Student: Which surface does this antibody cover on its target, a bacterial BON domain-containing protein?

Target: MDLLRSGTLAALLMVLPGAAGCQSLFSKARIESPEEAAISKSVKARLAAEKTVNLTSVEVETNSGTVYLSGVVTSLAARERALKLAWEVKGVQTVVNHLEVEK

Starting heavy and light chains: VH: QVQLQESGPGLVKPSETLSLTCAVSGYSISGGYEWGWIRQPPGKGLEWIGSIGGSGSADYNPSLKSRVTISVDTSKNQFSLKLSSVTAADTAVYYCAGHVLNRRLFINWGQGTLVTVSS VL: QSVLTQPPSVSAAPGQKVTISCSGSSSIIGRFYVSWYQQLPGTAPKLLIYDDNKRPSGIPDRFSGSKSGTSATLGITGLQTGDEADYYCGTIESYPGYVFGGGTKLEIK

Here is the predicted structure of the unmutated complex.
Amino acid sequence: MDLLRSGTLAALLMVLPGAAGCQSLFSKARIESPEEAAISKSVKARLAAEKTVNLTSVEVETNSGTVYLSGVVTSLAARERALKLAWEVKGVQTVVNHLEVEK
Amino acid sequence: QVQLQESGPGLVKPSETLSLTCAVSGYSISGGYEWGWIRQPPGKGLEWIGSIGGSGSADYNPSLKSRVTISVDTSKNQFSLKLSSVTAADTAVYYCAGHVLNRRLFINWGQGTLVTVSS
Amino acid sequence: QSVLTQPPSVSAAPGQKVTISCSGSSSIIGRFYVSWYQQLPGTAPKLLIYDDNKRPSGIPDRFSGSKSGTSATLGITGLQTGDEADYYCGTIESYPGYVFGGGTKLEIK
Repeated sequence: MDLLRSGTLAALLMVLPGAAGCQSLFSKARIESPEEAAISKSVKARLAAEKTVNLTSVEVETNSGTVYLSGVVTSLAARERALKLAWEVKGVQTVVNHLEVEK
Repeated sequence: QVQLQESGPGLVKPSETLSLTCAVSGYSISGGYEWGWIRQPPGKGLEWIGSIGGSGSADYNPSLKSRVTISVDTSKNQFSLKLSSVTAADTAVYYCAGHVLNRRLFINWGQGTLVTVSS
Repeated sequence: QSVLTQPPSVSAAPGQKVTISCSGSSSIIGRFYVSWYQQLPGTAPKLLIYDDNKRPSGIPDRFSGSKSGTSATLGITGLQTGDEADYYCGTIESYPGYVFGGGTKLEIK
């Protein structure tokens, strides 16, 4: 890891800091491949373009052909719409719902 | 403990509208599922008719879309099927089923009800 | 003509193995996950396999699913007389559409 670019991390790396938070970040963080990122970007673009409901708060993650949608939306219709839009994107094999409806 | 139960007339005359209701118990119809209708003519295979979400937004089999309406009644925890202009070819066992929201994994099925189209 | 093609029937003796095929196009089976349903005589269908090869809770591991190219396969080992049923594959066809195969009758001798 060239933190650093500066780097350091330096050893840094060691880095720690906010250890519990850092540990959670390091142990659970995942970086999408270029193909997965392209799918996520396409899904996010479809969600942002939707005019009938506001879907800009929806988080998108892709693992292989599986798209995960998460966050809070304002209605059942918004959740259903977000999931449907994700299915329409090229490369999507399935969609997993982690969206909650604001009560 | 999701349970589904179809109800409606078992005999419908040609050219009339087939109308069925599915009562859902043990789970809220506006929860994390969508609700579908599948039919099976005697001795033949399964055909997906359509599905509806708790919001009332429905998707239909293109081959039936012009004749089908699926509706949800959240206050009664029920959803329904109307199939217009029926013929003998619409004679089938009609199943209601629950599936994971936006995924067509038909996990919970009613027992099915035979609807015969005959004069 | 079904979009998903299955053999009309297969037969085997108790204890044997069988496979049931489900063939489709690259735009359907080649893209979307396949599910399998078991329908015992006189009953509603039951989900047996999902996402090509996963078993719902309560389905024994002698039932398996796989996919190669445009063909999905249901495998059943250690056949029991209670396995005599119709088996259907199903998958998404141009979302939000869904299609079932024509069904395969498994006869146990």

Tutor: Mainly a helix running from L76 to W87, plus the following loop and strand. Each chain is numbered sequentially. All structures and binding outcomes here are computed predictions, not measurements.

Student: The first trial combines heavy S to T at position 55, heavy L to T at 101 and light Y to H at 95. What happens?

Tutor: Predicted affinity is far lower. The original residues meet the target helix, including E80, L83 and W87. The variant has no reliable placement, so no single substitution can be blamed.

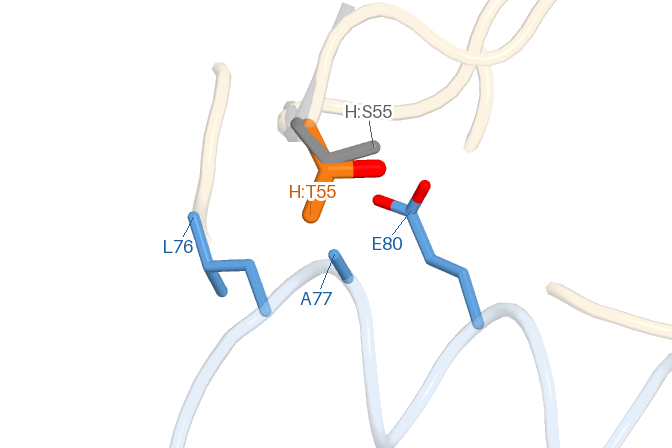
Heavy S to T at 55 near L76, A77 and E80, with old side chain gray, new orange and target blue. In every panel, a dashed line is a polar contact in that particular model; the text counts only contacts that most of the models share.

Student: What about heavy G to D at position 32?

Tutor: It is predicted to improve binding and becomes the current lead. Glycine makes no lasting contact, whereas aspartate, with the binder repositioned, touches target G7 and forms a salt bridge with R79. That charge pairing probably explains the gain.

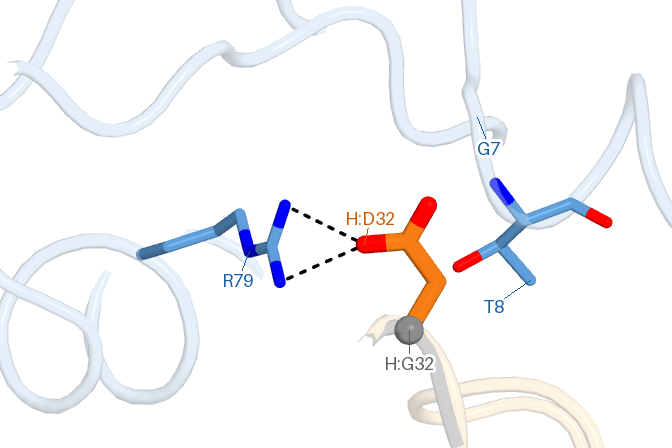
Heavy G to D at 32, with target G7, T8 and R79.

Student: Next door, heavy G to R at position 31?

Tutor: Predicted affinity is essentially unchanged, so the current lead stays. Both residues hydrogen-bond to target R79 through their backbone, which may make the side chain unimportant.

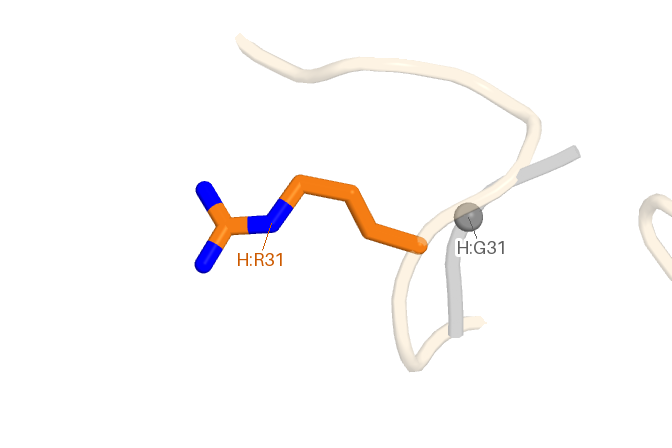
Heavy G to R at 31, with no target residue close enough to draw.

Student: Heavy G to P at position 53?

Tutor: This is predicted to impair binding. Proline presses against target E80, which glycine only grazes, but backbone hydrogen bonds from heavy G31 to R79 and heavy G54 to E80 disappear. Its rigid ring may distort the loop.

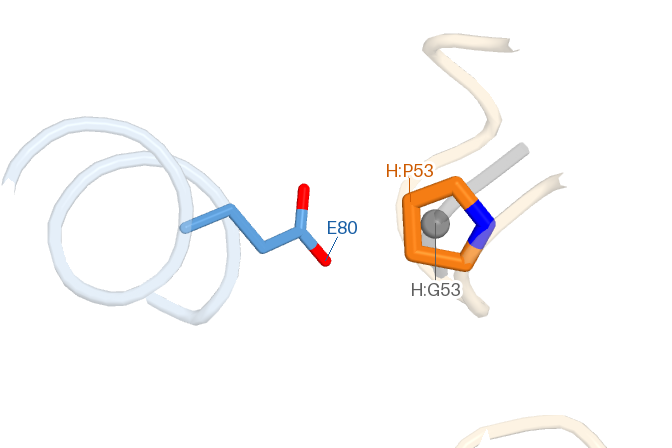
Heavy G to P at 53, with target E80.

Student: Heavy N to D at position 102, with light R to D at 31 and F to R at 32?

Tutor: Together they are predicted to be severely damaging. The originals engage target L83, W87, V92 and Q93. With all these charge changes, no dependable complex emerges to interpret.

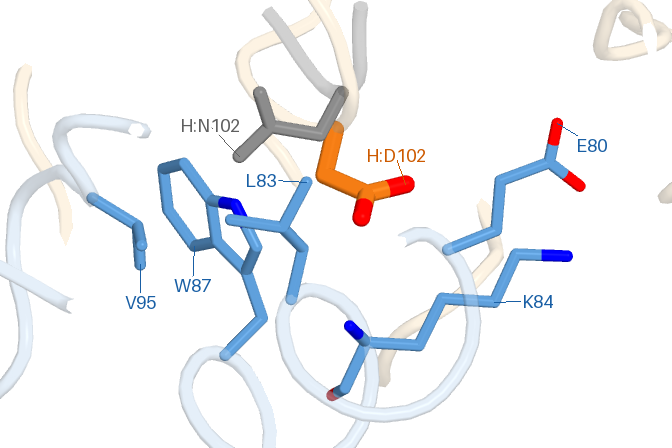
Heavy N to D at 102, with target E80, L83, K84, W87 and V95.

Student: And heavy G to N at position 31, D to Y at 59 and N to K at 102?

Tutor: Predicted affinity falls sharply, again without a trustworthy structure. Tyrosine cannot reproduce heavy D59's salt bridge to target K84, and lysine may fit poorly beside L83 and W87, but neither effect is isolated.

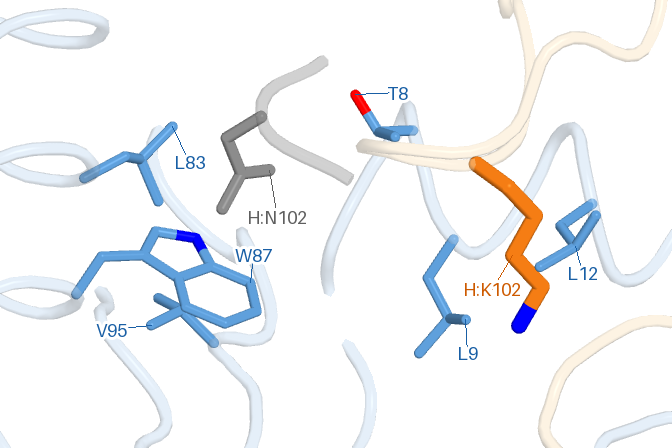
Heavy N to K at 102, overlaid on the earlier pose near target L83, W87 and V95.

Student: What does heavy L to T at position 101 do alone?

Tutor: It is predicted to impair binding greatly. Leucine lies against target R79 and L83. The shorter, more polar threonine holds neither, the binder moves, and heavy G31 loses its bond to R79. Leucine looks like a hydrophobic anchor.

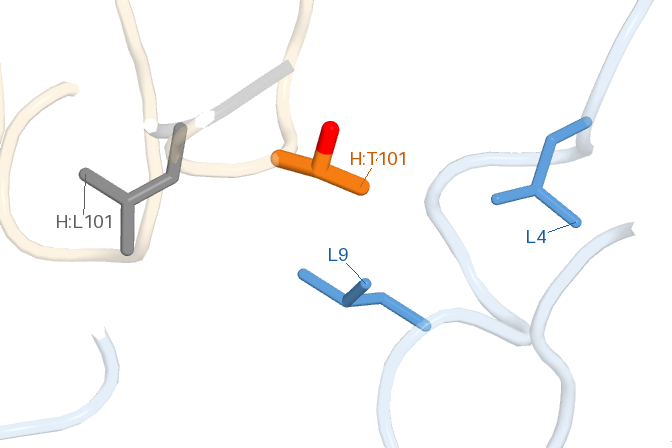
Heavy L to T at 101, with target L4 and L9.

Student: Heavy N to S at position 102?

Tutor: Predicted affinity is higher, making this the current lead. Serine gives up asparagine's packing against target W87, but keeps the L83 contact and the backbone bond to W87. It adds a hydrogen bond to the backbone of V95, so a small polar group seems to suit this strand.

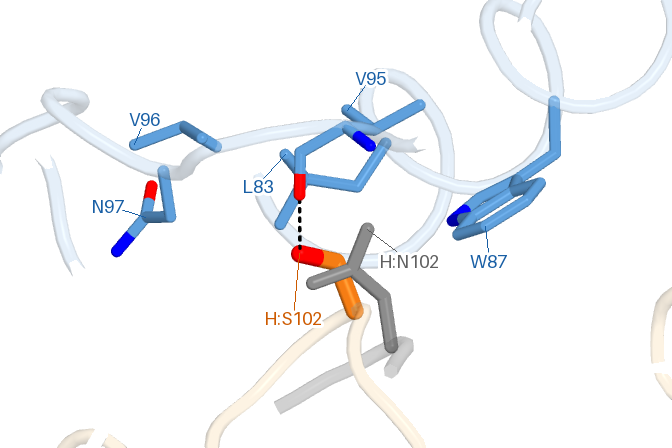
Heavy N to S at 102, with target L83, W87 and V95 to N97.

Student: Heavy S to T at position 30, with light F to Y at 32 and G to V at 97?

Tutor: The set is predicted to be advantageous and joins the current lead. Threonine rests on target L76, which serine only brushes. Tyrosine covers W87 and Q93 as phenylalanine does, and light 97 stays off the target. The credit cannot be divided.

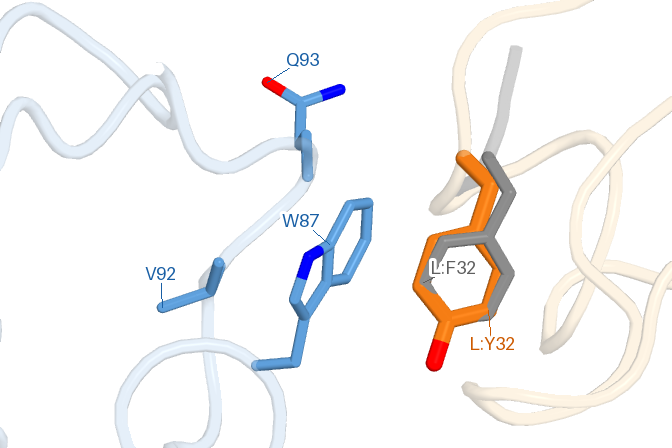
Light F to Y at 32, with target W87, V92 and Q93.

Student: Heavy Y to F at position 33?

Tutor: It is predicted to be tolerated, without gain, and is not kept. Neither ring consistently touches the target, so the hydroxyl seems dispensable.

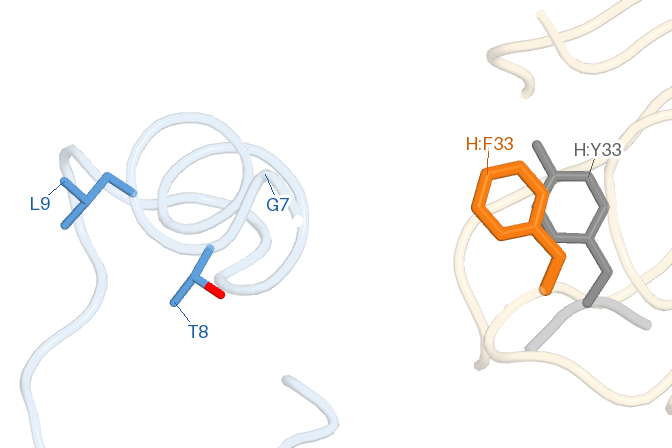
Heavy Y to F at 33, with target G7, T8 and L9.

Student: Light K to Y at position 54?

Tutor: Predicted affinity stays about level, and the current lead stands. Unlike lysine, tyrosine reaches target G18 in an altered pose, but that contact apparently adds little.

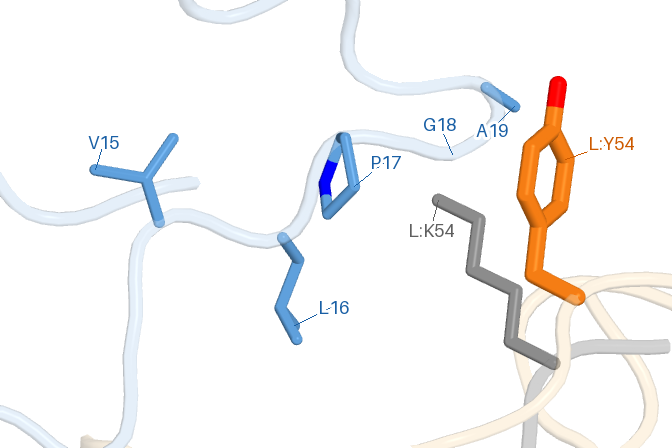
Light K to Y at 54, with target V15 to A19.

Student: Heavy L to M at position 101, with light I to F at 92 and P to S at 96?

Tutor: Predicted affinity is lower. Methionine keeps target R79 and L83 but loses N97, which leucine reaches in the current lead. Phenylalanine still meets W87, and light 96 remains out of contact. Light R31 loses its bond to V92, and new bonds to R79 and E88 apparently fail to compensate.

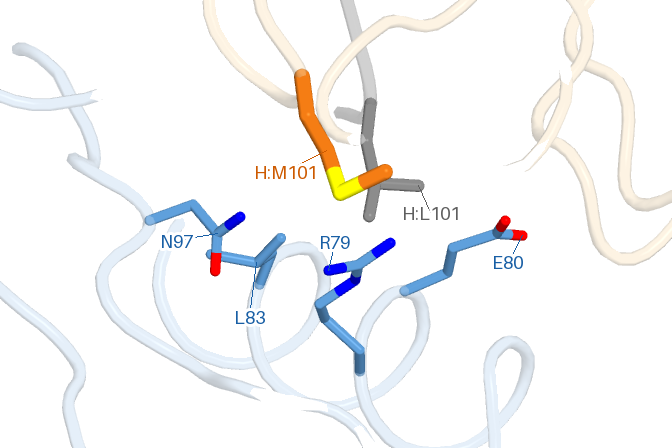
Heavy L to M at 101, with target R79, E80, L83 and N97.

Student: Heavy V to N at position 100 and S to V at 102, plus light K to R at 54?

Tutor: These are predicted to impair binding heavily. Valine at 102 lies along target V95 to N97 without serine's hydrogen bonds, and heavy R103 lets go of T94. The other substituted positions do not engage the target, though they could affect loop shape.

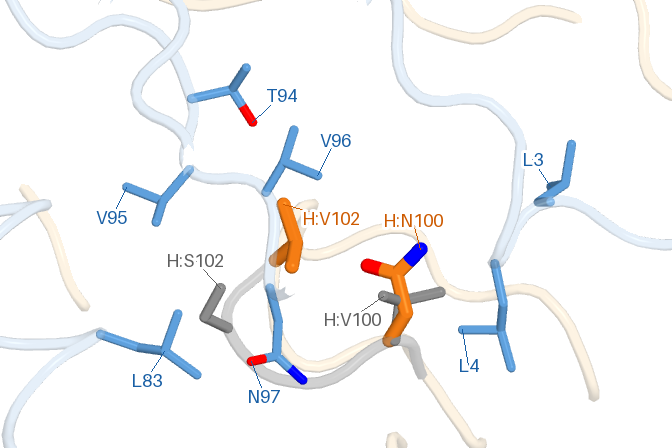
Heavy S to V at 102 and V to N at 100, with target L3, L4, L83 and T94 to N97.

Student: Light R to L at position 55?

Tutor: The substitution is predicted to be neutral and is left out. Neither residue engages the target.

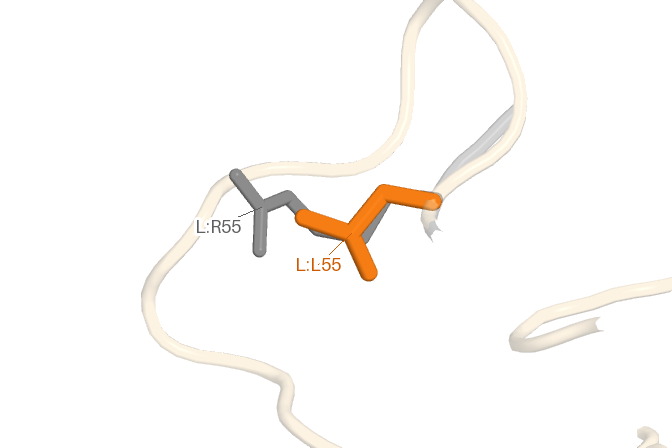
Light R to L at 55, with no target residue within drawing range.

Student: Heavy I to L at position 107?

Tutor: Predicted affinity hardly moves, so isoleucine stays. Leucine loses only a glancing contact with target L4.

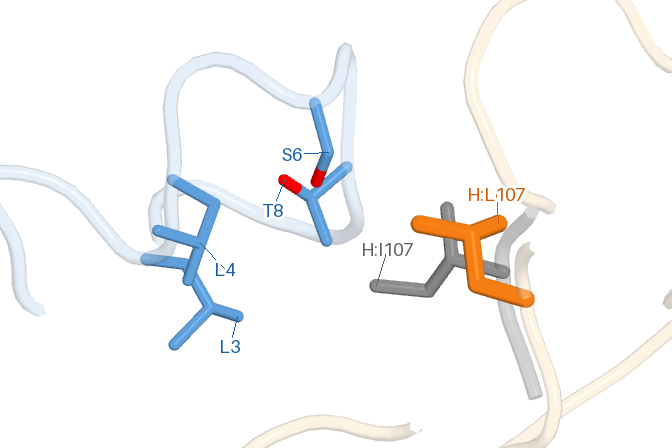
Heavy I to L at 107, with target L3, L4, S6 and T8.

Student: Light Y back to F at position 32?

Tutor: It is predicted to be tolerated, with no advantage, so tyrosine remains. Both rings cover target W87 and Q93. The earlier combined gain therefore probably owes little to this hydroxyl.

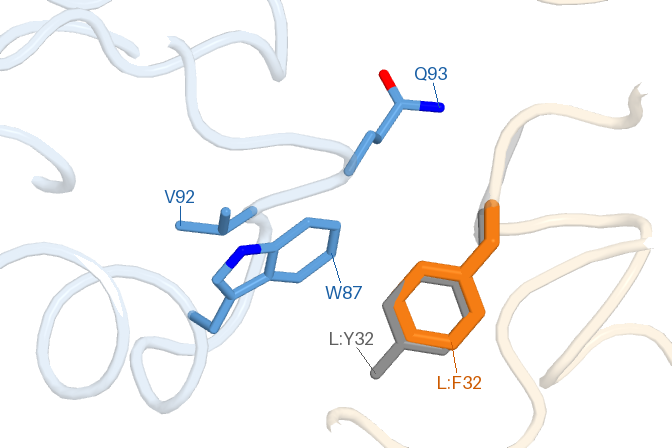
Light Y to F at 32, with target W87, V92 and Q93.

Student: Heavy L to E at position 101?

Tutor: Predicted affinity is much lower. Glutamate forms a salt bridge with target R79 and still touches L83 and N97, but the binder shifts, and heavy G54 and S55 lose their backbone bonds to E80. Like threonine, it may be too polar for this site.

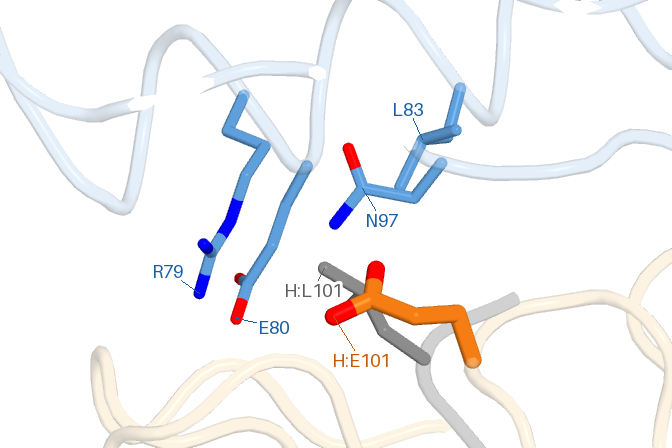
Heavy L to E at 101, with target R79, E80, L83 and N97.

Student: Heavy D to E at position 59, with light R to N at 31 and Y to E at 32?

Tutor: That combination is predicted to be highly damaging. The salt bridge to target K84 survives. However, asparagine merely skims K90, losing arginine's hydrogen bonds to V89, V92 and Q93, and light 32 leaves W87. The light substitutions are the likelier cause.

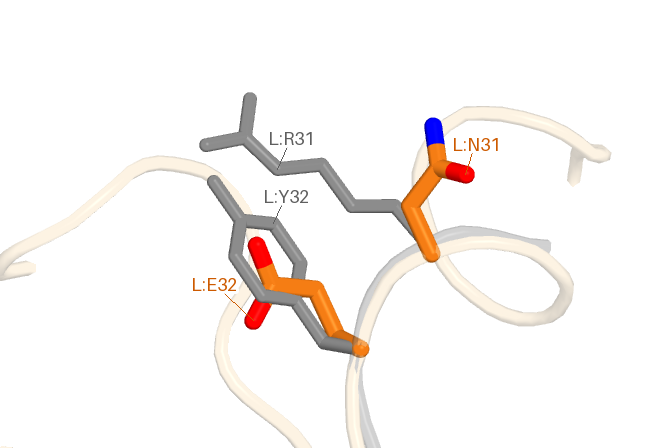
Light R to N at 31 and Y to E at 32, with no target residue near enough to show.

Student: Which design is best overall?

Tutor: The one carrying heavy T30, D32 and S102 with light Y32 and V97. Its predicted affinity is far higher than at the start, and its interface is modelled with confidence.

Final chains: VH: QVQLQESGPGLVKPSETLSLTCAVSGYSITGDYEWGWIRQPPGKGLEWIGSIGGSGSADYNPSLKSRVTISVDTSKNQFSLKLSSVTAADTAVYYCAGHVLSRRLFINWGQGTLVTVSS VL: QSVLTQPPSVSAAPGQKVTISCSGSSSIIGRYYVSWYQQLPGTAPKLLIYDDNKRPSGIPDRFSGSKSGTSATLGITGLQTGDEADYYCGTIESYPVYVFGGGTKLEIK

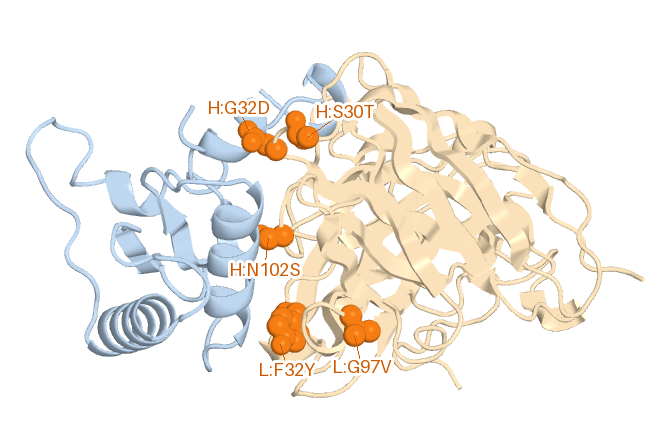
The final complex, target pale blue and binder pale orange, with substituted side chains as orange spheres.

Student: So what does this target want?

Tutor: The predictions favor hydrophobic leucine at heavy 101 against L83 and R79, small polar serine at heavy 102 beside V95, and an acid at heavy 32 facing R79. They also retain heavy G54 and S55 bonded to E80, an acid at heavy 59 for K84, arginine at light 31 for the backbone around V92, and an aromatic ring at light 32 over W87. They argue against proline at heavy 53 and polar residues at heavy 101, even one that gains a salt bridge.